# Mutating a minibinder against an Escherichia coli SMI1/KNR4 family protein

Target sequence: MAIEISHGISNLDIEKISSLYGITFPNSYINFLSNYNGLFIGSNSYCSIPCLKVDDGEIEFQELYGINTSNPLFDLTKVNNIRDEIVVFKQPFIIGADPVDNFFLFSGNKNDAAIYYWDRTHIHFGDGFDYHEVNEEGNIYMIFEDFSDFYNAIISNVGGENNIIKVIF

Starting binder: MSEDLKKLLEMIRLQSEKMEEAKEKLEAFLDSLAESDDDPPDEEAIYEFYSLAREYQKAEFGYKLLLKKFIKKLKEESK

The predicted pose of the binder on its target:
Amino acid sequence: MAIEISHGISNLDIEKISSLYGITFPNSYINFLSNYNGLFIGSNSYCSIPCLKVDDGEIEFQELYGINTSNPLFDLTKVNNIRDEIVVFKQPFIIGADPVDNFFLFSGNKNDAAIYYWDRTHIHFGDGFDYHEVNEEGNIYMIFEDFSDFYNAIISNVGGENNIIKVIF
Amino acid sequence: MSEDLKKLLEMIRLQSEKMEEAKEKLEAFLDSLAESDDDPPDEEAIYEFYSLAREYQKAEFGYKLLLKKFIKKLKEESK
Repeated sequence: MAIEISHGISNLDIEKISSLYGITFPNSYINFLSNYNGLFIGSNSYCSIPCLKVDDGEIEFQELYGINTSNPLFDLTKVNNIRDEIVVFKQPFIIGADPVDNFFLFSGNKNDAAIYYWDRTHIHFGDGFDYHEVNEEGNIYMIFEDFSDFYNAIISNVGGENNIIKVIF
Repeated sequence: MSEDLKKLLEMIRLQSEKMEEAKEKLEAFLDSLAESDDDPPDEEAIYEFYSLAREYQKAEFGYKLLLKKFIKKLKEESK
């Protein structure tokens, strides 16, 4: 399964985004932006990531956004225009999406490096599987302790790093 | 039909509209390239093509995902 990536960006550009959104990025995410600056599951489909917190036992993953991409719909600044809808967090920051725009995000809280999944479209059902650990609606889940674990899960589920293809976007 | 299934059907309908919009944008761009001179596309045009194609691909993957969820839910509720 081919993974498309962008051109990495400078630490100066990363610092501008960090300052704009009031968030300190973990080093692993900074490395991702510096080297890849975006990731898209191309060719065949999206990938699935094991997740015991939802009724299907898995969630879907399509992309990680980049900065200054050619299409604003795939750009961090455009997607974060809706961050205020995530009322459980004070300064949330959206970093990726599934195929139907459920989002992956940082909480923005100091010392919280966890990756959260926001099932905003409610495609994951389950009277016994909704977890109210993050929000009252039960549709925001803590899925990984840090970005490294999240990134490694993505790469593992697409067959490893040998499938990475640099594509201009 | 359950409320979950009705919600999935509405999501499928909306996703189909999103997919058609993305397809129309891609086709309009391809038409504009065909109307240009016979020169090869420049770097900016290549970026635009990849961006539009990716938007359409993501919309199609979302449609497939929703169909998969609907079929699975339908089977579960039919027991």

All structures and outcomes described here were predicted by computation, and none was checked experimentally.

## Q57L

Q57, on the binder's second helix, only grazed target F40. Once Q57L was introduced, the predicted interaction remained essentially unaltered. The leucine found no lasting partner, suggesting that added hydrophobicity had little to work with here. The starting design stayed as the baseline.

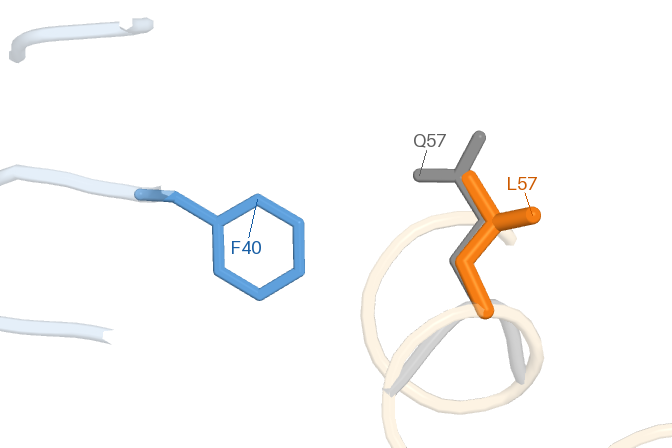
Q57L beside target F40, with the old side chain gray, the new one orange and target residues blue. Each close-up shows one of several predicted models, with close polar atoms joined by dashes; some don't hold up in repeat predictions, and the text doesn't count them.

## D4A

D4, early in the binder's first helix, rested against target F125. With D4A, the binder was expected to bind about as tightly. Alanine kept that contact, so the carboxylate was probably dispensable. The mutation was not retained.

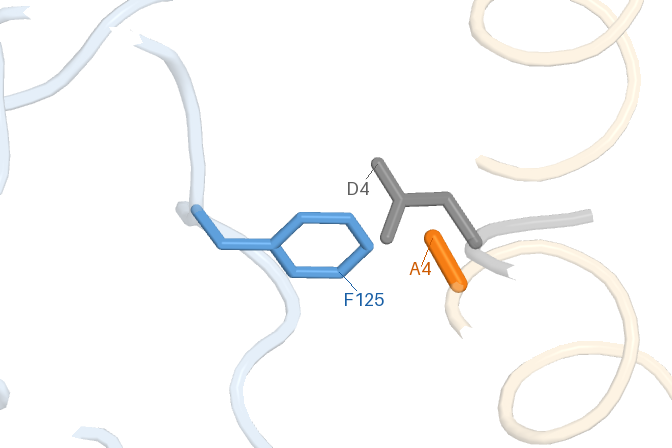
D4A beside target F125.

## Q15V

Further along the first helix, Q15 brushed target P99 and V100. Q15V seemed to leave predicted affinity where it was. Valine made no consistent contact. Binder K18 lost a salt bridge to target D101 while binder K72 gained one to target D55, changes that may have offset each other. The baseline stood.

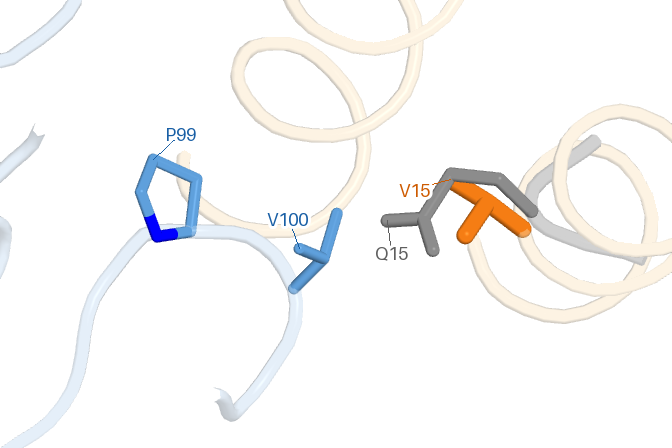
Q15V with target P99 and V100.

## K58Y

Binder K58, in the second helix, lay against target F40, Q62, E63 and P99 and formed salt bridges with E63 and D101. In the model, K58Y appeared to hurt binding. Tyrosine packed against target Q62, E63 and F74 and hydrogen-bonded to E63, but both salt bridges were gone. A neutral ring was probably a poor substitute for a cation between these carboxylates, and lysine stayed.

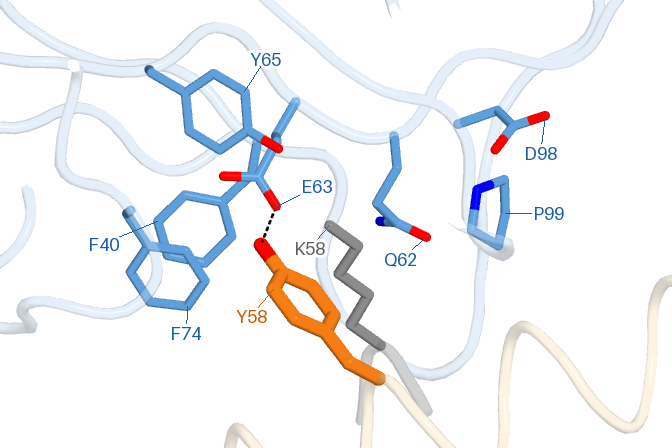
K58Y among target F40, Q62, E63, F74 and P99.

## L14A

L14, in the binder's first helix, had no consistent contact with the target. When the binder acquired L14A, the complex was predicted to be more stable. Alanine made no contact either, but binder D4, K7 and L8 now packed against target I123. The effect was presumably indirect, with the smaller side chain perhaps letting the helix settle differently. This mutant became the baseline.

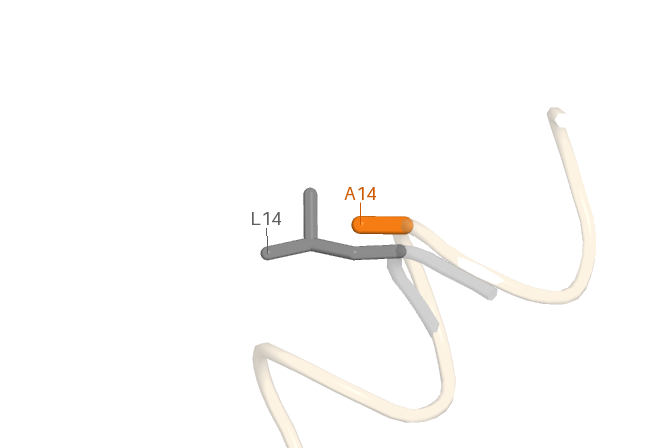
L14A, with no target residue near enough to be drawn.

## D4T/S51G/Q57N

In that baseline, binder D4 leaned on target I123, S51 hydrogen-bonded to target N71, and Q57 skimmed target F40. Once D4T/S51G/Q57N was introduced, the modelled interaction weakened. T4 met target F125 instead, G51 scarcely reached target N71 and F74, and N57 had no stable partner. Binder K7 and L8 also stopped packing on I123. Losing the serine's hydrogen bond to a helix-destabilizing glycine was a plausible cause, but no mutation could be singled out. All three were dropped.

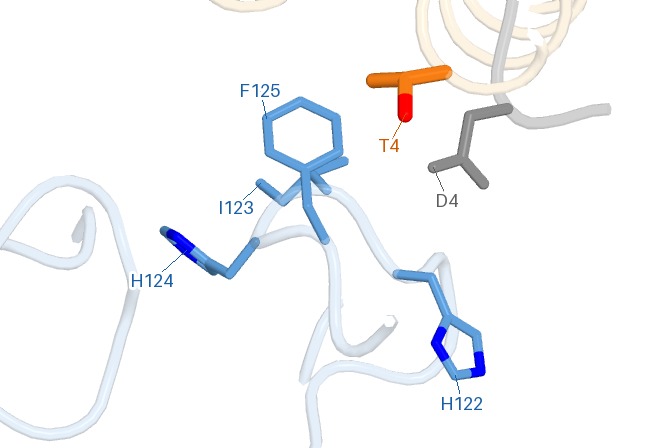
D4T beside target H122, I123, H124 and F125.

## S51A/E55F/G62W

Along the binder's second helix, S51 hydrogen-bonded to target N71, E55 lay against target L73, and G62 just reached target P99 and V100. With S51A/E55F/G62W, the binder was expected to bind far less tightly. It adopted a different pose, with W62 against target V100, H124 and F125 and neither A51 nor F55 holding a contact. Tryptophan may have been too bulky for the glycine's space, although the other mutations could have contributed. The baseline was kept.

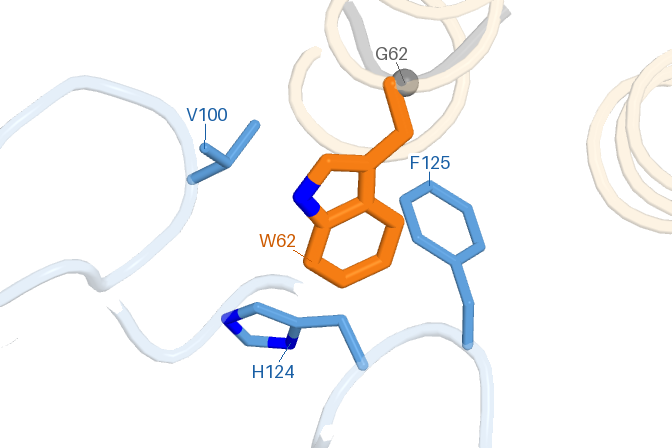
G62W with target V100, H124 and F125, the old binder superimposed on the new pose.

## E55G

This mutant changed only binder E55, the residue lying against target L73. E55G seemed to lower predicted affinity. Glycine hardly touched L73, and target I123 traded binder D4 and K7 for L65, L66 and K69. The glutamate likely supplied both a packing surface and better helix propensity, and it was retained.

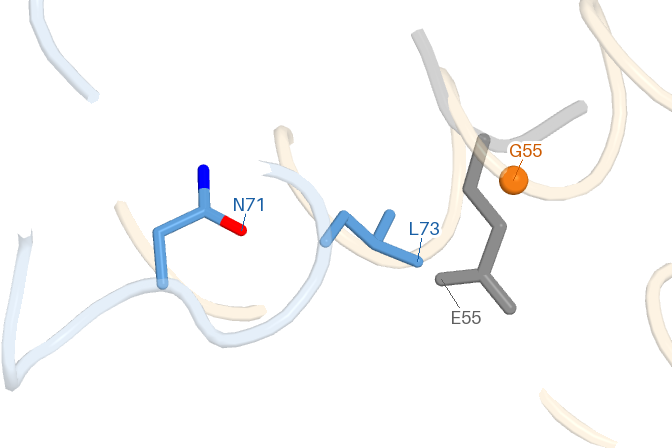
E55G near target N71 and L73.

## K7E/L8N/L65E

Binder K7 and L8 both packed against target I123, with K7 also hydrogen-bonding to the backbone of target T121. On the second helix, L65 sat against target Y46, E60 and P99. K7E/L8N/L65E appeared to hurt predicted binding severely. The binder could not be placed reliably, leaving no new contacts to interpret. Making two interface leucines polar and adding an acid near target E60 were plausible liabilities, though their shares could not be separated. The mutant was discarded.

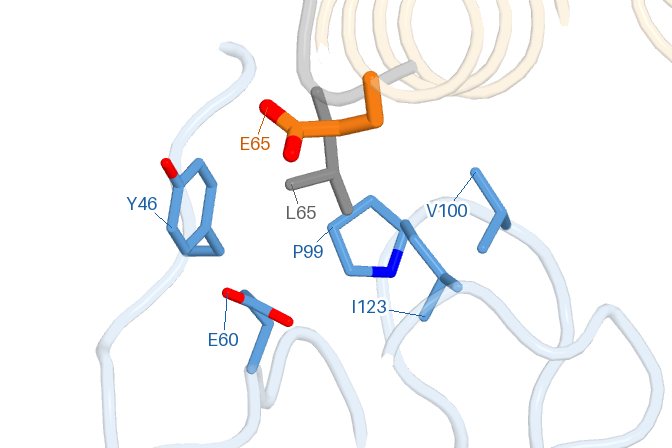
L65E with target Y46, E60, P99, V100 and I123.

## L8M

Here binder L8, which packed against target I123, was mutated alone. With L8M in place, the complex was predicted to be less stable. Methionine lay on target F125 instead, binder D4 and K7 left I123, and K7 lost its hydrogen bond to the target T121 backbone. Leucine's branched shape may have held the first helix in position better, so it stayed.

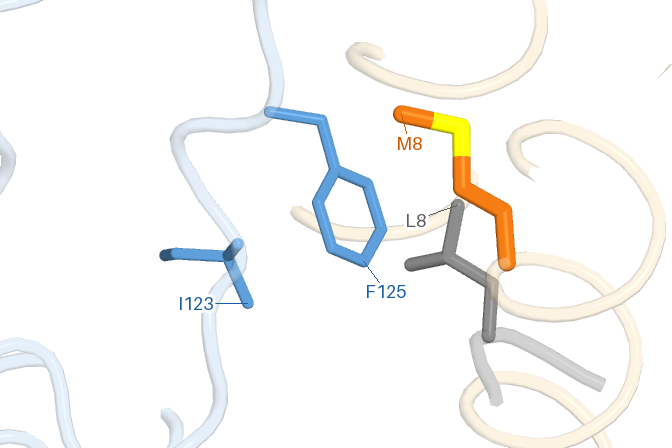
L8M with target I123 and F125.

## L65F

Binder L65 occupied the patch formed by target Y46, E60 and P99. Once L65F was introduced, the computed interaction weakened. Phenylalanine kept Y46 and E60 but exchanged P99 for target V100 and I123, while binder D4, K7 and L8 lost their packing on I123. The larger ring may have displaced the first helix, suggesting that size mattered alongside hydrophobicity. The baseline was unchanged.

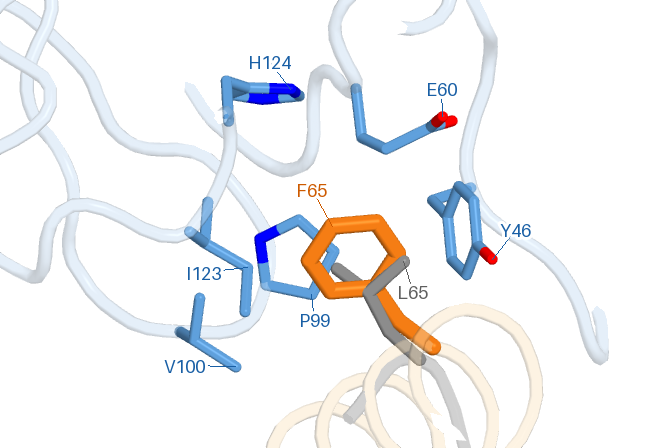
L65F among target Y46, E60, P99, V100, I123 and H124.

## R54Q

Binder R54 formed a salt bridge with target E4 and lay against target F40, F74 and F169. With R54Q, the binder was expected to bind less tightly. Glutamine kept F40 and F74, but offered E4 only a hydrogen bond and no longer reached F169. Binder S51 also lost its hydrogen bond to target N71. Arginine's length and charge probably suited this aromatic site with its nearby acid, and it was kept.

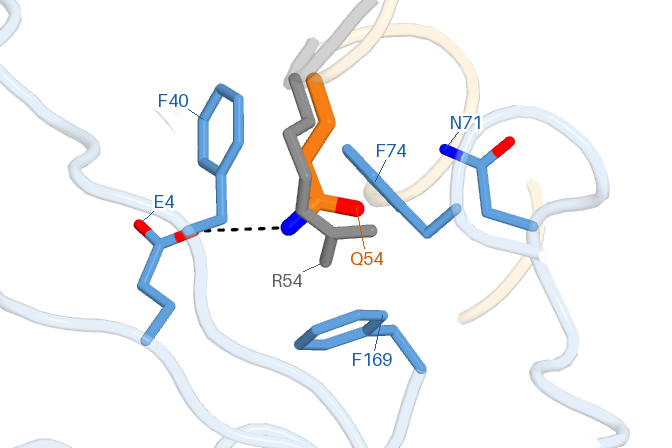
R54Q among target E4, F40, N71, F74 and F169.

## F61H

Binder F61, in the second helix, packed against target N44, S45, Y46, Q62 and P99. F61H seemed to raise predicted affinity. Histidine packed against target I41 and P99 and hydrogen-bonded to target Q62 and the backbone of G42 and S45. Its ring nitrogens likely satisfied polar groups that a phenyl ring could only cover. F61H joined L14A in the baseline.

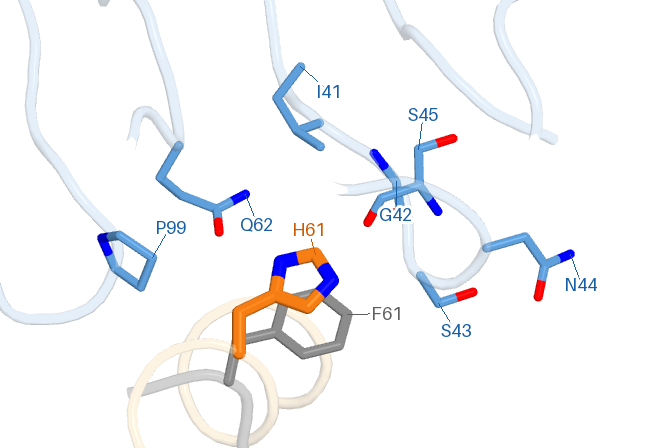
F61H among target I41, G42, S45, Q62 and P99.

## D4K/Y47I/K69L

Binder D4 packed against target I123 and hydrogen-bonded to the target H124 backbone. Y47 touched target I168, and K69 paired with target D56 while resting on F125. In the model, D4K/Y47I/K69L appeared to help binding. K4 only skirted target F125, G126 and D127, I47 kept I168, and L69 packed against target D56, I123 and H124. Elsewhere, binder M11 met I123 as K7 and L8 left it, and binder E55 gained a hydrogen bond to target N71. Leucine's packing may have outweighed the lost salt bridge, but no mutation was tested alone. All three entered the baseline.

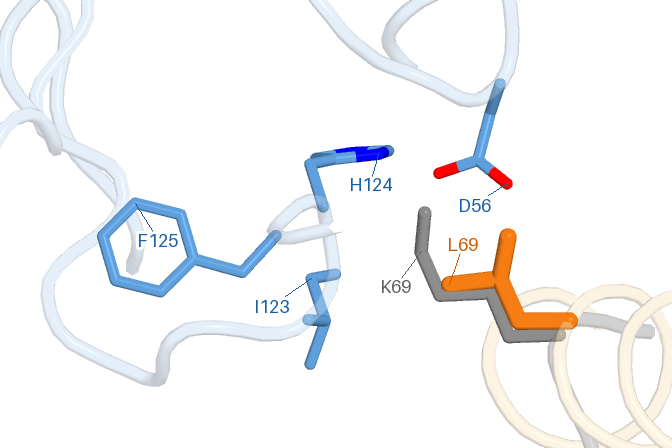
K69L with target D56, I123, H124 and F125.

## K7H

Binder K7 still hydrogen-bonded to the backbone of target T121. When the binder acquired K7H, the complex was predicted to be about as stable as before. Histidine preserved that bond, which apparently did not require lysine. Binder K4 and L8 gained contacts with target I123 without evident benefit, and the baseline stood.

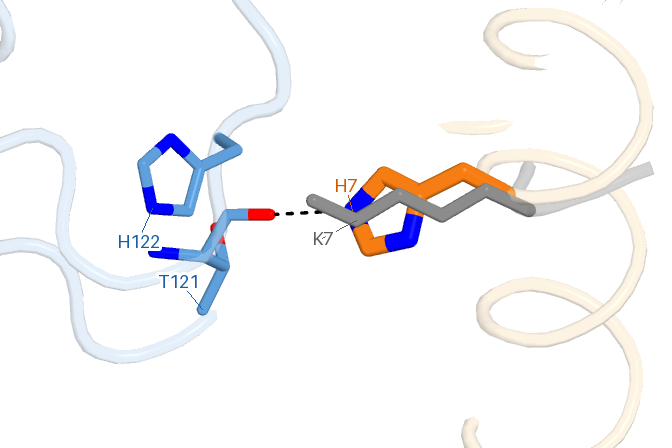
K7H beside target T121 and H122.

## K7H/K25R/E27D

This mutant combined the same mutation of binder K7, the partner of target T121, with changes at K25 and E27, first-helix residues without regular target contacts. Once K7H/K25R/E27D was introduced, the predicted interaction persisted largely unchanged. H7 again bonded to the T121 backbone, while R25 and D27 stayed off the interface, probably explaining their lack of effect. The mutant was not adopted.

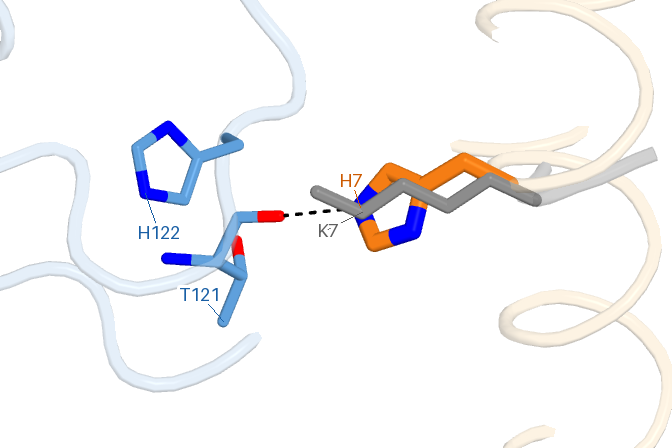
K7H in the triple mutant, beside target T121 and H122.

## The resulting binder

The best design carried D4K/L14A/Y47I/F61H/K69L. It was predicted to bind far better than the starting binder, with a confidently modelled interface.

Final sequence: MSEKLKKLLEMIRAQSEKMEEAKEKLEAFLDSLAESDDDPPDEEAIIEFYSLAREYQKAEHGYKLLLKLFIKKLKEESK

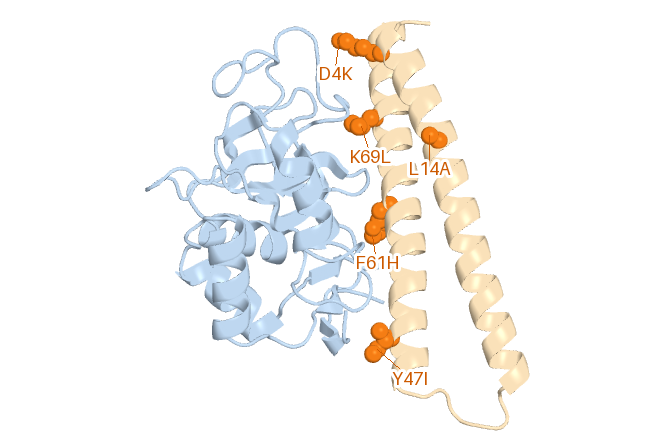
The final complex, with the target pale blue, the binder pale orange and side chains differing from the start as orange spheres.

## What this target wants

The binder's second helix carried most of the modelled interface. The predictions favored arginine at 54, against target E4 and the neighboring phenylalanines, and lysine at 58, between target E63 and D101. They preferred histidine at 61, hydrogen-bonding to the target's G42–S45 loop and Q62, and leucine at 65, against target P99. Glutamate at 55 was worth keeping, as perhaps was serine at 51, both bonding to target N71.

On the first helix, the predictions favored leucine at 8 and alanine at 14, although neither held a target contact in the final model. Binder M11 and L69 packed against target I123, and lysine or histidine served equally at 7. Positions 15, 25, 27 and 57 tolerated some substitution without benefit.

The models argued against neutralizing binder 54 or 58, putting glycine at 55, or enlarging 65. More tentatively, since the evidence came from combined mutations, they disfavored bulk at 62 and polar residues at 8 and 65.